User: The target is the bacterial copper resistance protein CopC.

Target sequence: MKITIASLLLIILAGTARVEAHAFLKEAEPSVGCTVPASPNEVRIRFTENIEPAFSSIQVFDASGKEVDKRDVHLDRSDRALLHVSLPRLGAGIYKVVWRVVSVDTHVTNGNFTFRVTR

Starting minibinder: QSEDLEVYRAFLEKFKRNPSKDNRRLIEIFLRLLRRRQASSKDASEEDKRALASLIREVEELLRRLA

The two are predicted to dock like this:
């Protein structure tokens, strides 16, 4: 009687398939460089990777360099790559969005863009 | 790689300046993040490996003090 070896290989050297995954800006609302007719209630940015919100930030500055966002950065309820920050009512002007995020793969990325409010 | 370590150090220094049991859970999350980075950094320079290990030890010490 012959015994077929079913000692199949349970040791999967797994886990090393991690691709280095930096989170880059995929889309934003307000859009990068756009002009909006009315004060948006928030900035939201979708990234190419899932985000650790506790160590990530989105800041919004007015033309004088004053931070105007509500410092309440949080993930979307349904999309772990979508980060939100609330805004008060903004006046007409140019605003700079500065973001720094930590992806779930631990990498830190940052960037900035502007948008304009005309009222 | 080393730019990330500067950001991690800045987080640690913030925690050290205002140690609080209210921040304990956030510091624990930070430790898990650092350990994930350590596990994925086999190709890092020896200098970066040492710096990350030092950060982890300092966070572990901080958590021990907050126990």

Advisor: All structures and binding effects here are computed from modelled interfaces, not measured.

User: Would D4L+F30V be expected to raise or lower binding relative to the starting design?

Advisor: Lower it, most likely. The binder's D4 rests against target V108, and its F30 against target F55. The variant cannot be placed reliably. Valine may be too short to reach F55, but either replacement could be responsible. The start remains the working design.

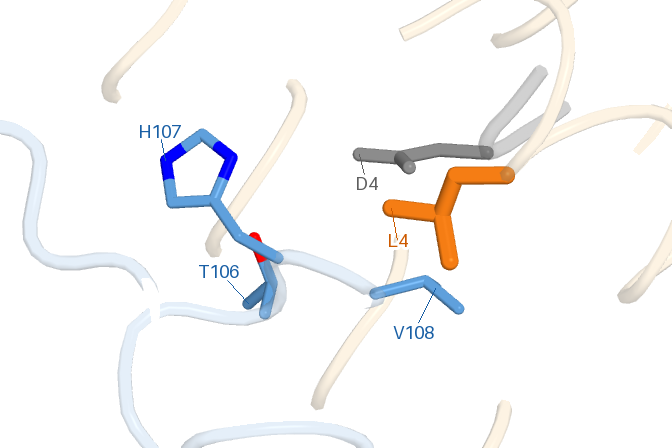
D4L overlaid on the earlier pose near target T106, H107 and V108, with the old side chain gray, the new one orange and target residues blue. Each close-up shows one of several predicted models, with close polar atoms joined by dashes; the description keeps to bonds found in a majority of the models.

User: How would you categorise the effect of F11D+R36P on affinity?

Advisor: Affinity-reducing, by prediction. Binder F11 lies against target F55, and R36 forms a salt bridge with target E52. No dependable pose emerges afterwards. Aspartate puts charge beside an aromatic ring, while proline removes a positive charge and may distort helix 2.

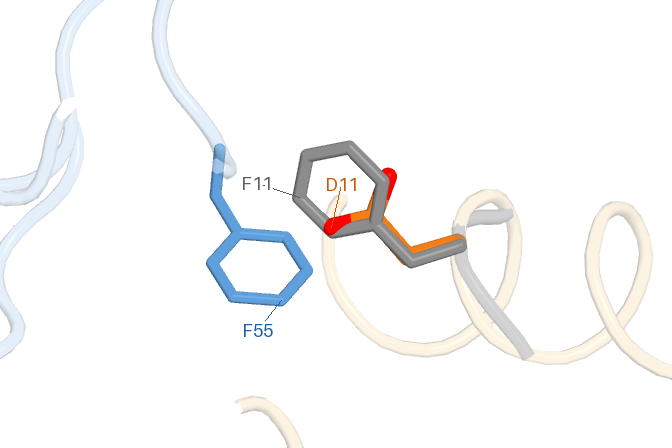
F11D overlaid on the earlier pose, beside target F55.

User: Up, down or flat: how does Y8Q+R36V affect binding?

Advisor: Down, in the model. Binder Y8 hydrogen-bonds to the backbone of target T106, which the shorter glutamine may not reach, and valine cannot keep the salt bridge to target E52. The new binding mode is uncertain, so both explanations are inferences.

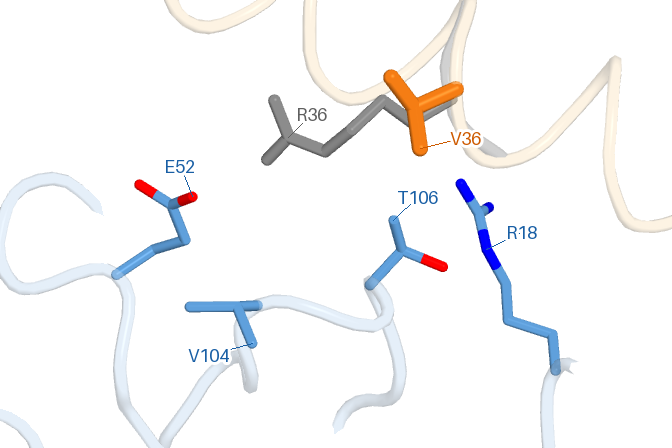
R36V overlaid on the earlier pose, near target E52, V104 and T106.

User: Is binding preserved, improved or reduced following F11W+L33E?

Advisor: Predicted binding is reduced. Binder F11 meets target F55 and L33 meets target T106, whereas the variant has no well-defined position. Tryptophan may crowd its site, and glutamate may be costly to bury.

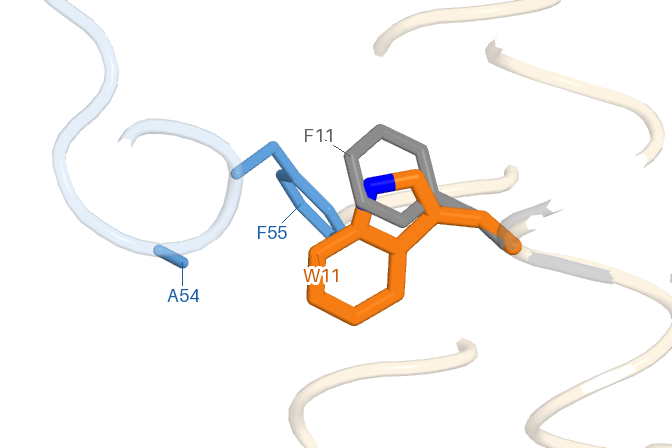
F11W overlaid on the earlier pose, beside target A54 and F55.

User: Would I29L+S40G raise or lower binding?

Advisor: Raise it, the model suggests. On binder helix 2, I29 only grazes target F55, while L29 settles against it. S40 has no lasting contact, and G40 just brushes target E20. Leucine's different branching plausibly fits the ring better, though this step does not separate the replacements. Both enter the working design.

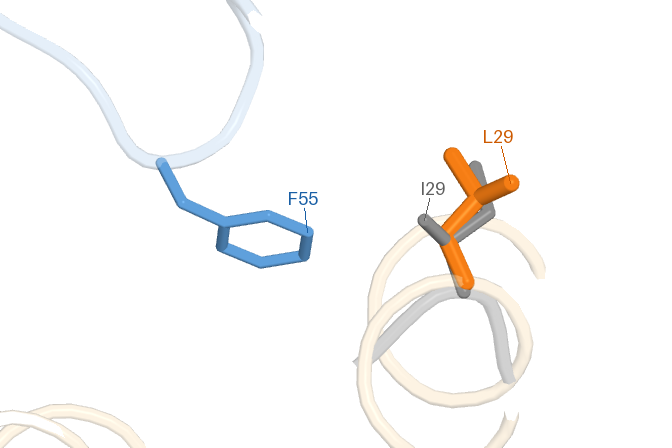
I29L beside target F55.

User: Which category fits R36W+R37K?

Advisor: Strongly affinity-reducing, by prediction. In the working design, R36 pairs with target E52 and hydrogen-bonds to the backbone of target V104, while R37 leans on target T106. The variant's placement is unreliable. Tryptophan cannot form the salt bridge, and lysine keeps the charge at 37 but lacks arginine's broad, flat tip.

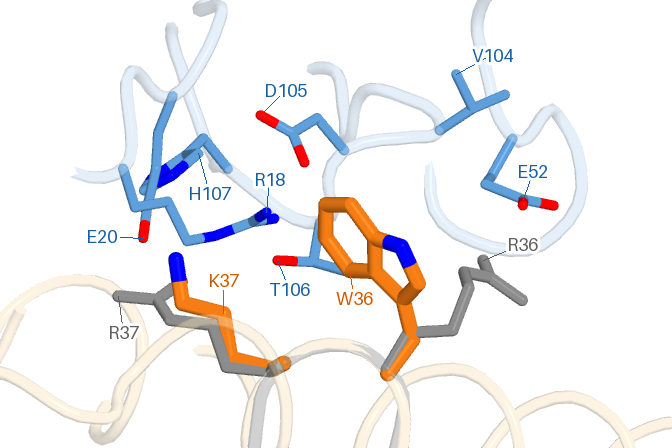
R36W+R37K overlaid on the earlier pose, near target E52, V104 and T106.

User: Does A10E send binding up, down or neither?

Advisor: Up, by a large predicted margin. A10 on binder helix 1 has no stable contact, but E10 forms a salt bridge with target R100. The longer, acidic side chain appears to reach a charge that alanine leaves unused. E10 joins the working design.

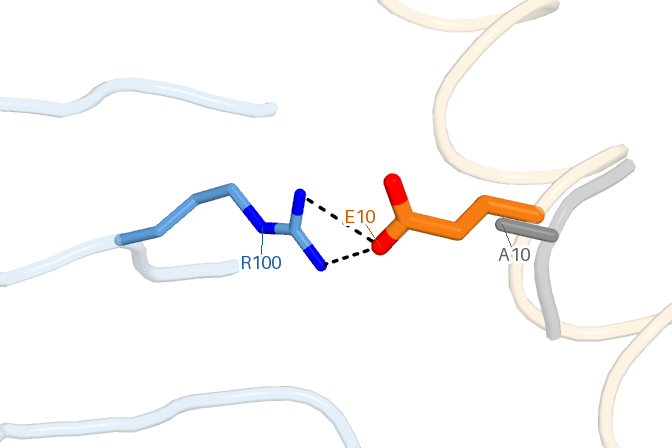
A10E beside target R100.

User: Does S45P+E47A preserve, improve or reduce binding?

Advisor: Binding is expected to be preserved. Binder position 45 is in a loop and 47 is on helix 3, and neither engages the target steadily before or after. The working design stays as it is.

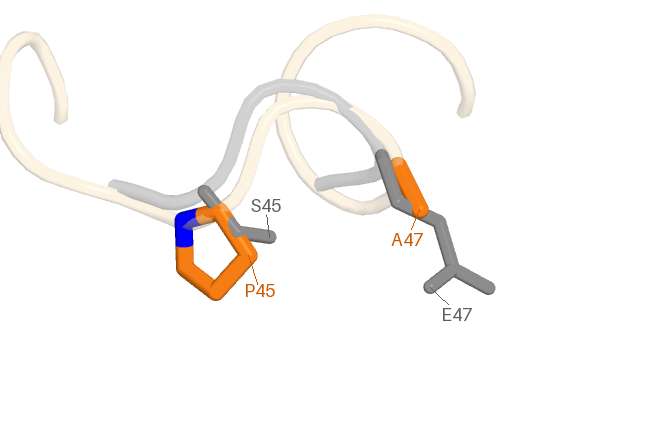
S45P+E47A, with no target residue close enough to draw.

User: Would L55M in the binder raise or lower binding?

Advisor: Neither; predicted binding is about the same. This helix 3 position has no lasting target contact with either side chain. Elsewhere, binder L33 gains contact with target F55, and R37 a hydrogen bond to the backbone of target T106, without evident benefit. The replacement is not kept.

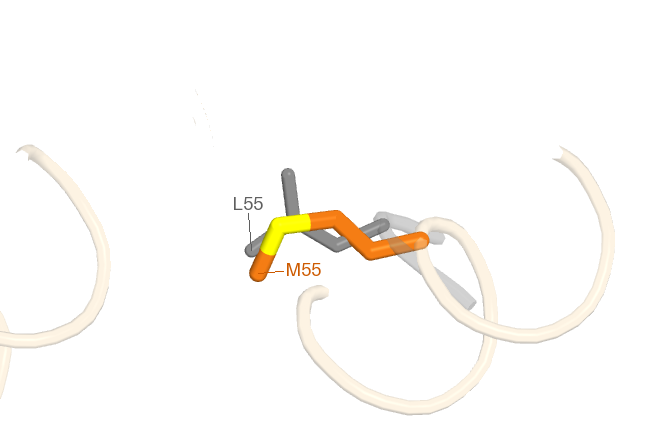
Binder L55M, with no target residue close enough to draw.

User: How would you classify F15D+L33I?

Advisor: As strongly affinity-reducing in the model. Binder F15 only skims target F55, while L33 sits against target V102 and T106. No trustworthy pose remains. Aspartate may be unwelcome near the ring, and isoleucine's branch close to the backbone may spoil the fit at 33.

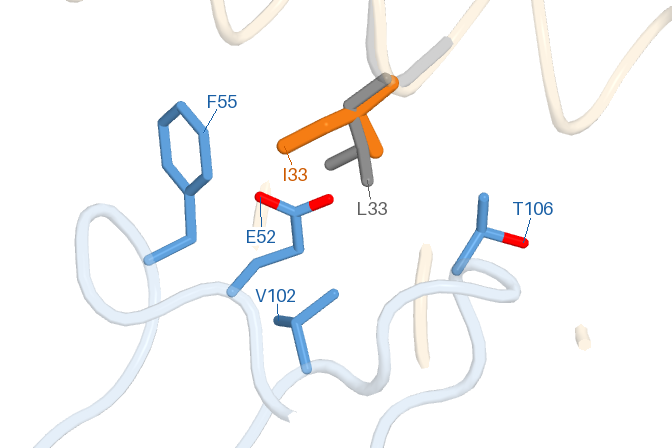
L33I overlaid on the earlier pose, near target F55, V102 and T106.

User: Up, down or flat for L12V+L26K?

Advisor: Up, by prediction. Binder L26 lies against target F55; K26 keeps that contact and adds a hydrogen bond to the backbone of target A54. Lysine's carbon chain can cover a ring while its amine reaches a carbonyl. Binder L33 also shifts from target V102 to F55. Position 12 has no steady contact either way, so K26 is the likelier contributor, though it is not tested alone. Both replacements are carried forward.

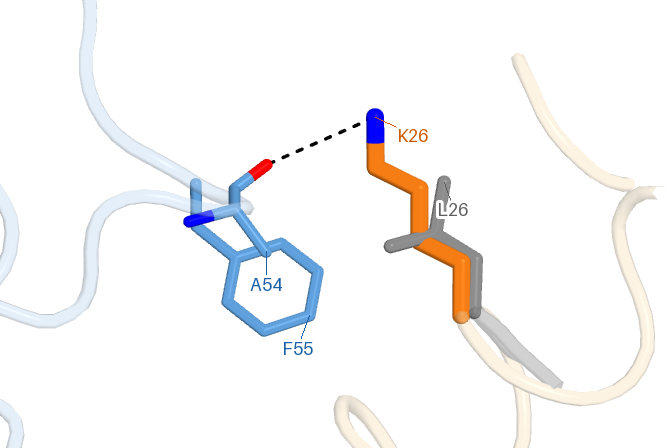
L26K beside target A54 and F55.

User: Is binding preserved, improved or reduced with Y8W+L33T?

Advisor: Greatly reduced, the model suggests. Binder Y8 bonds to the backbone of target T106, and L33 touches target F55 and T106. The variant's contacts are uncertain, but tryptophan lacks tyrosine's hydroxyl and threonine offers less nonpolar surface than leucine.

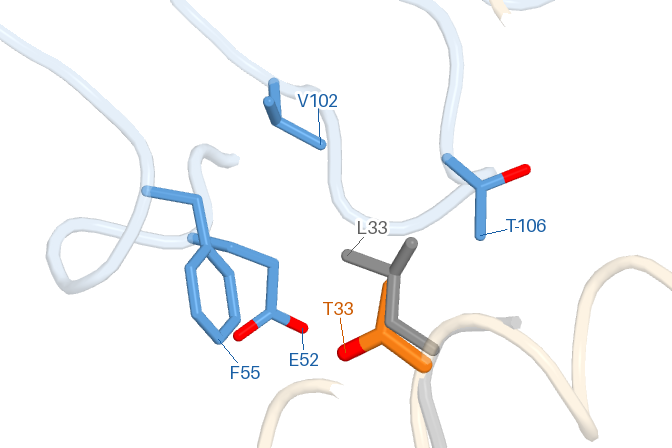
L33T near target E52, F55, V102 and T106.

User: Should F30Y+R37T raise or lower binding?

Advisor: It is expected to lower it sharply. Binder F30 contacts target F55 and R37 contacts target T106, and the variant finds no convincing pose. The added hydroxyl may disturb the packing around F55, while threonine may fall short of T106.

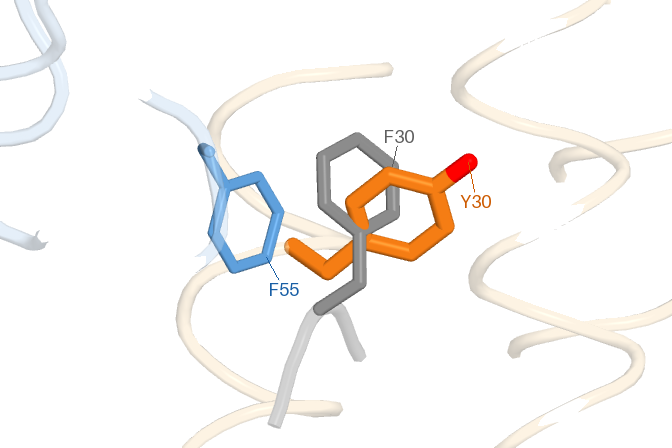
F30Y beside target F55.

User: What category does the binder replacement L52I fall into?

Advisor: Affinity-neutral, by prediction. Neither leucine nor isoleucine at this helix 3 position makes sustained contact with CopC, which probably explains the indifference. The working design keeps L52.

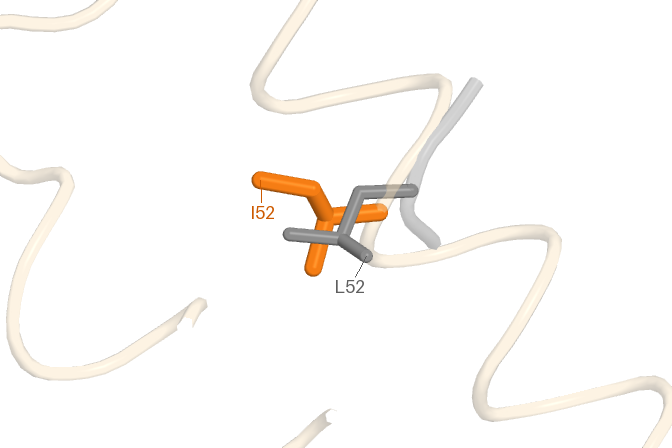
Binder L52I, with no target residue close enough to draw.

User: Is binding up, down or flat with L33T+R36K?

Advisor: Far down, in the model. Binder T33 still touches target T106 but loses F55. K36 keeps the hydrogen bond to the backbone of target V104 and rests on T106, yet loses the salt bridge with target E52. Positive charge alone seems insufficient for that pairing, though either loss could drive the drop.

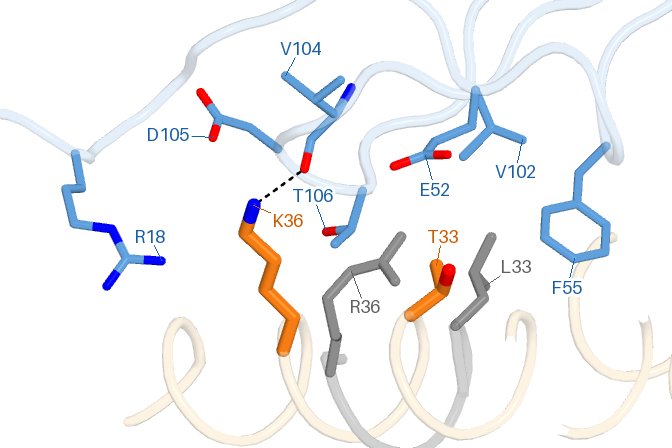
L33T+R36K near target E52, F55, V104 and T106.

User: Does V7Y leave binding preserved, improved or reduced?

Advisor: Reduced, by prediction. V7 on binder helix 1 fits against target R100 and V108. Y7 keeps both, reaches target V102 and hydrogen-bonds to the backbone of target F55. Meanwhile, binder L33 trades target F55 for V102. The added contacts do not explain the decline; perhaps the large ring upsets neighbouring packing.

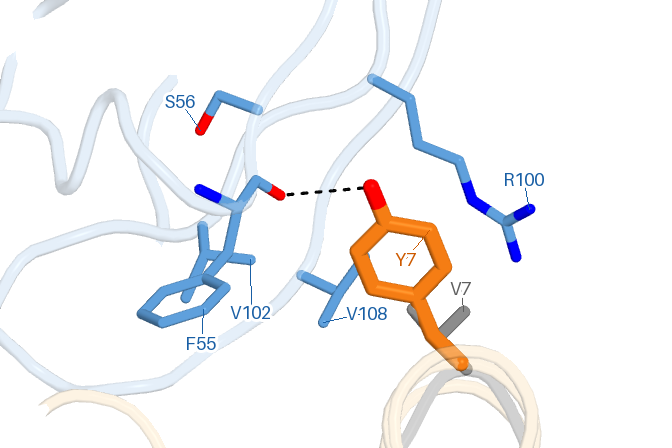
V7Y among target F55, R100, V102 and V108.

User: Would D4T+L33T raise or lower binding?

Advisor: Lower it greatly, the model predicts. Binder D4 hydrogen-bonds to target H107 and the backbone of V108, and also lies against V108. T4 retains only the V108 interactions. T33 again loses target F55 while keeping T106. Binder R36 loses its bond to the backbone of target V104, and a new hydrogen bond from R37 to target T106 apparently fails to compensate.

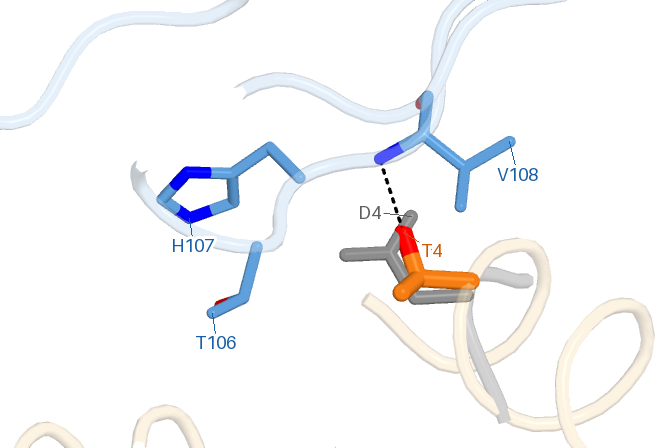
D4T near target T106, H107 and V108.

User: How would you categorise V7Q+R37G?

Advisor: Strongly affinity-reducing, by prediction. Binder V7 contacts target R100 and V108, and R37 contacts target T106; the variant has no reliable placement. Glutamine makes a compact nonpolar site polar, while glycine removes a side chain and may loosen helix 2.

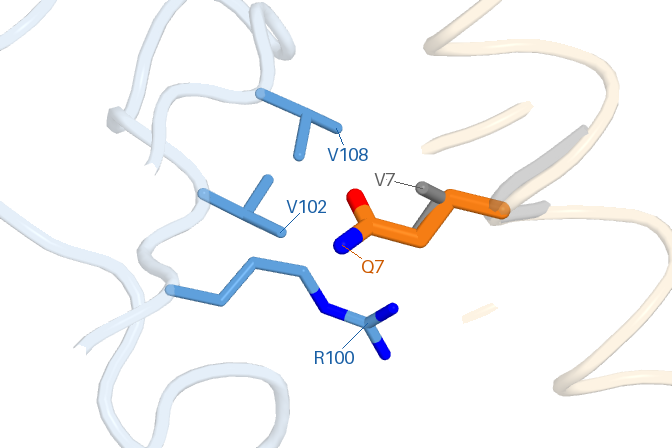
V7Q overlaid on the earlier pose, near target R100, V102 and V108.

User: Up, down or flat for D4Y?

Advisor: Steeply down, in the model. Binder Y4 still rests on target V108 but loses aspartate's hydrogen bonds to target H107 and the V108 backbone. Binder R37 gains a bond to H107 without rescuing the result. As a lone replacement, this suggests that position 4 needs a small hydrogen-bonding group more than bulk.

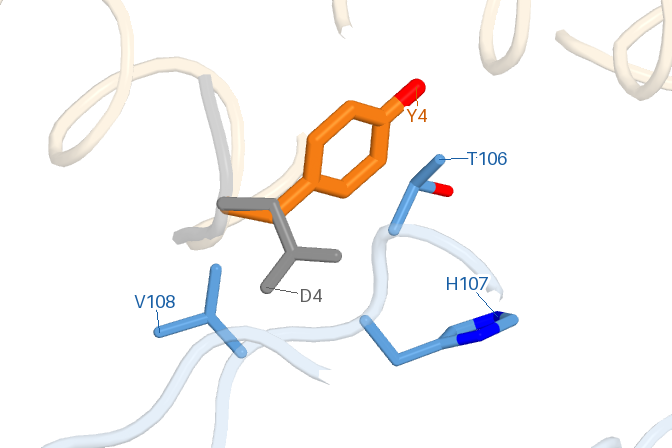
D4Y near target T106, H107 and V108.

User: Which design is best overall, and what does this target want from a binder?

Advisor: The best carries A10E+L12V+L26K+I29L+S40G. It is predicted to bind far better than the start, with a confidently modelled interface.

Its sequence: QSEDLEVYREFVEKFKRNPSKDNRRKIELFLRLLRRRQAGSKDASEEDKRALASLIREVEELLRRLA

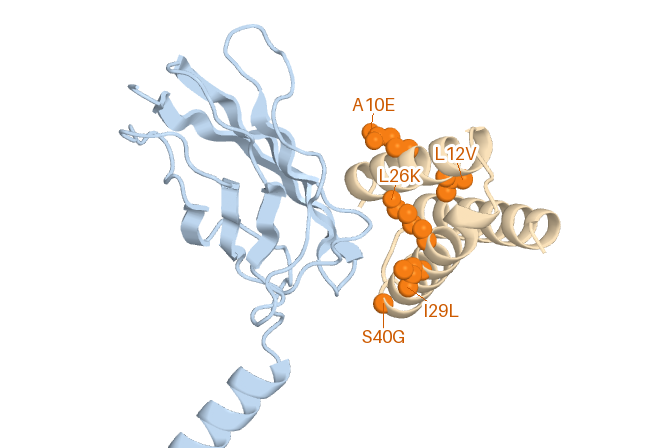
The final complex, with the target pale blue, the binder pale orange and side chains that differ from the start as orange spheres.

The predictions favor a nonpolar cluster around the target's loop residue F55, built from binder F11, L29, F30, L33 and the carbon chain of K26, which also bonds to the backbone of target A54. Along the target's T106 to V108 strand, they favor hydrogen bonds from binder D4 and Y8, a compact V7, and packing from L33 and R37. Two charge pairs complete the interface: binder E10 with target R100, the clearest single gain, and binder R36 with target E52.

They disfavor tyrosine at binder positions 4 and 7. Every step replacing F11, F30, L33, Y8, R36 or R37 also lowers predicted binding, even with similar side chains, although these all involve paired replacements, so individual blame is uncertain. The replacements at binder positions 45, 47, 52 and 55, off the interface, make little predicted difference.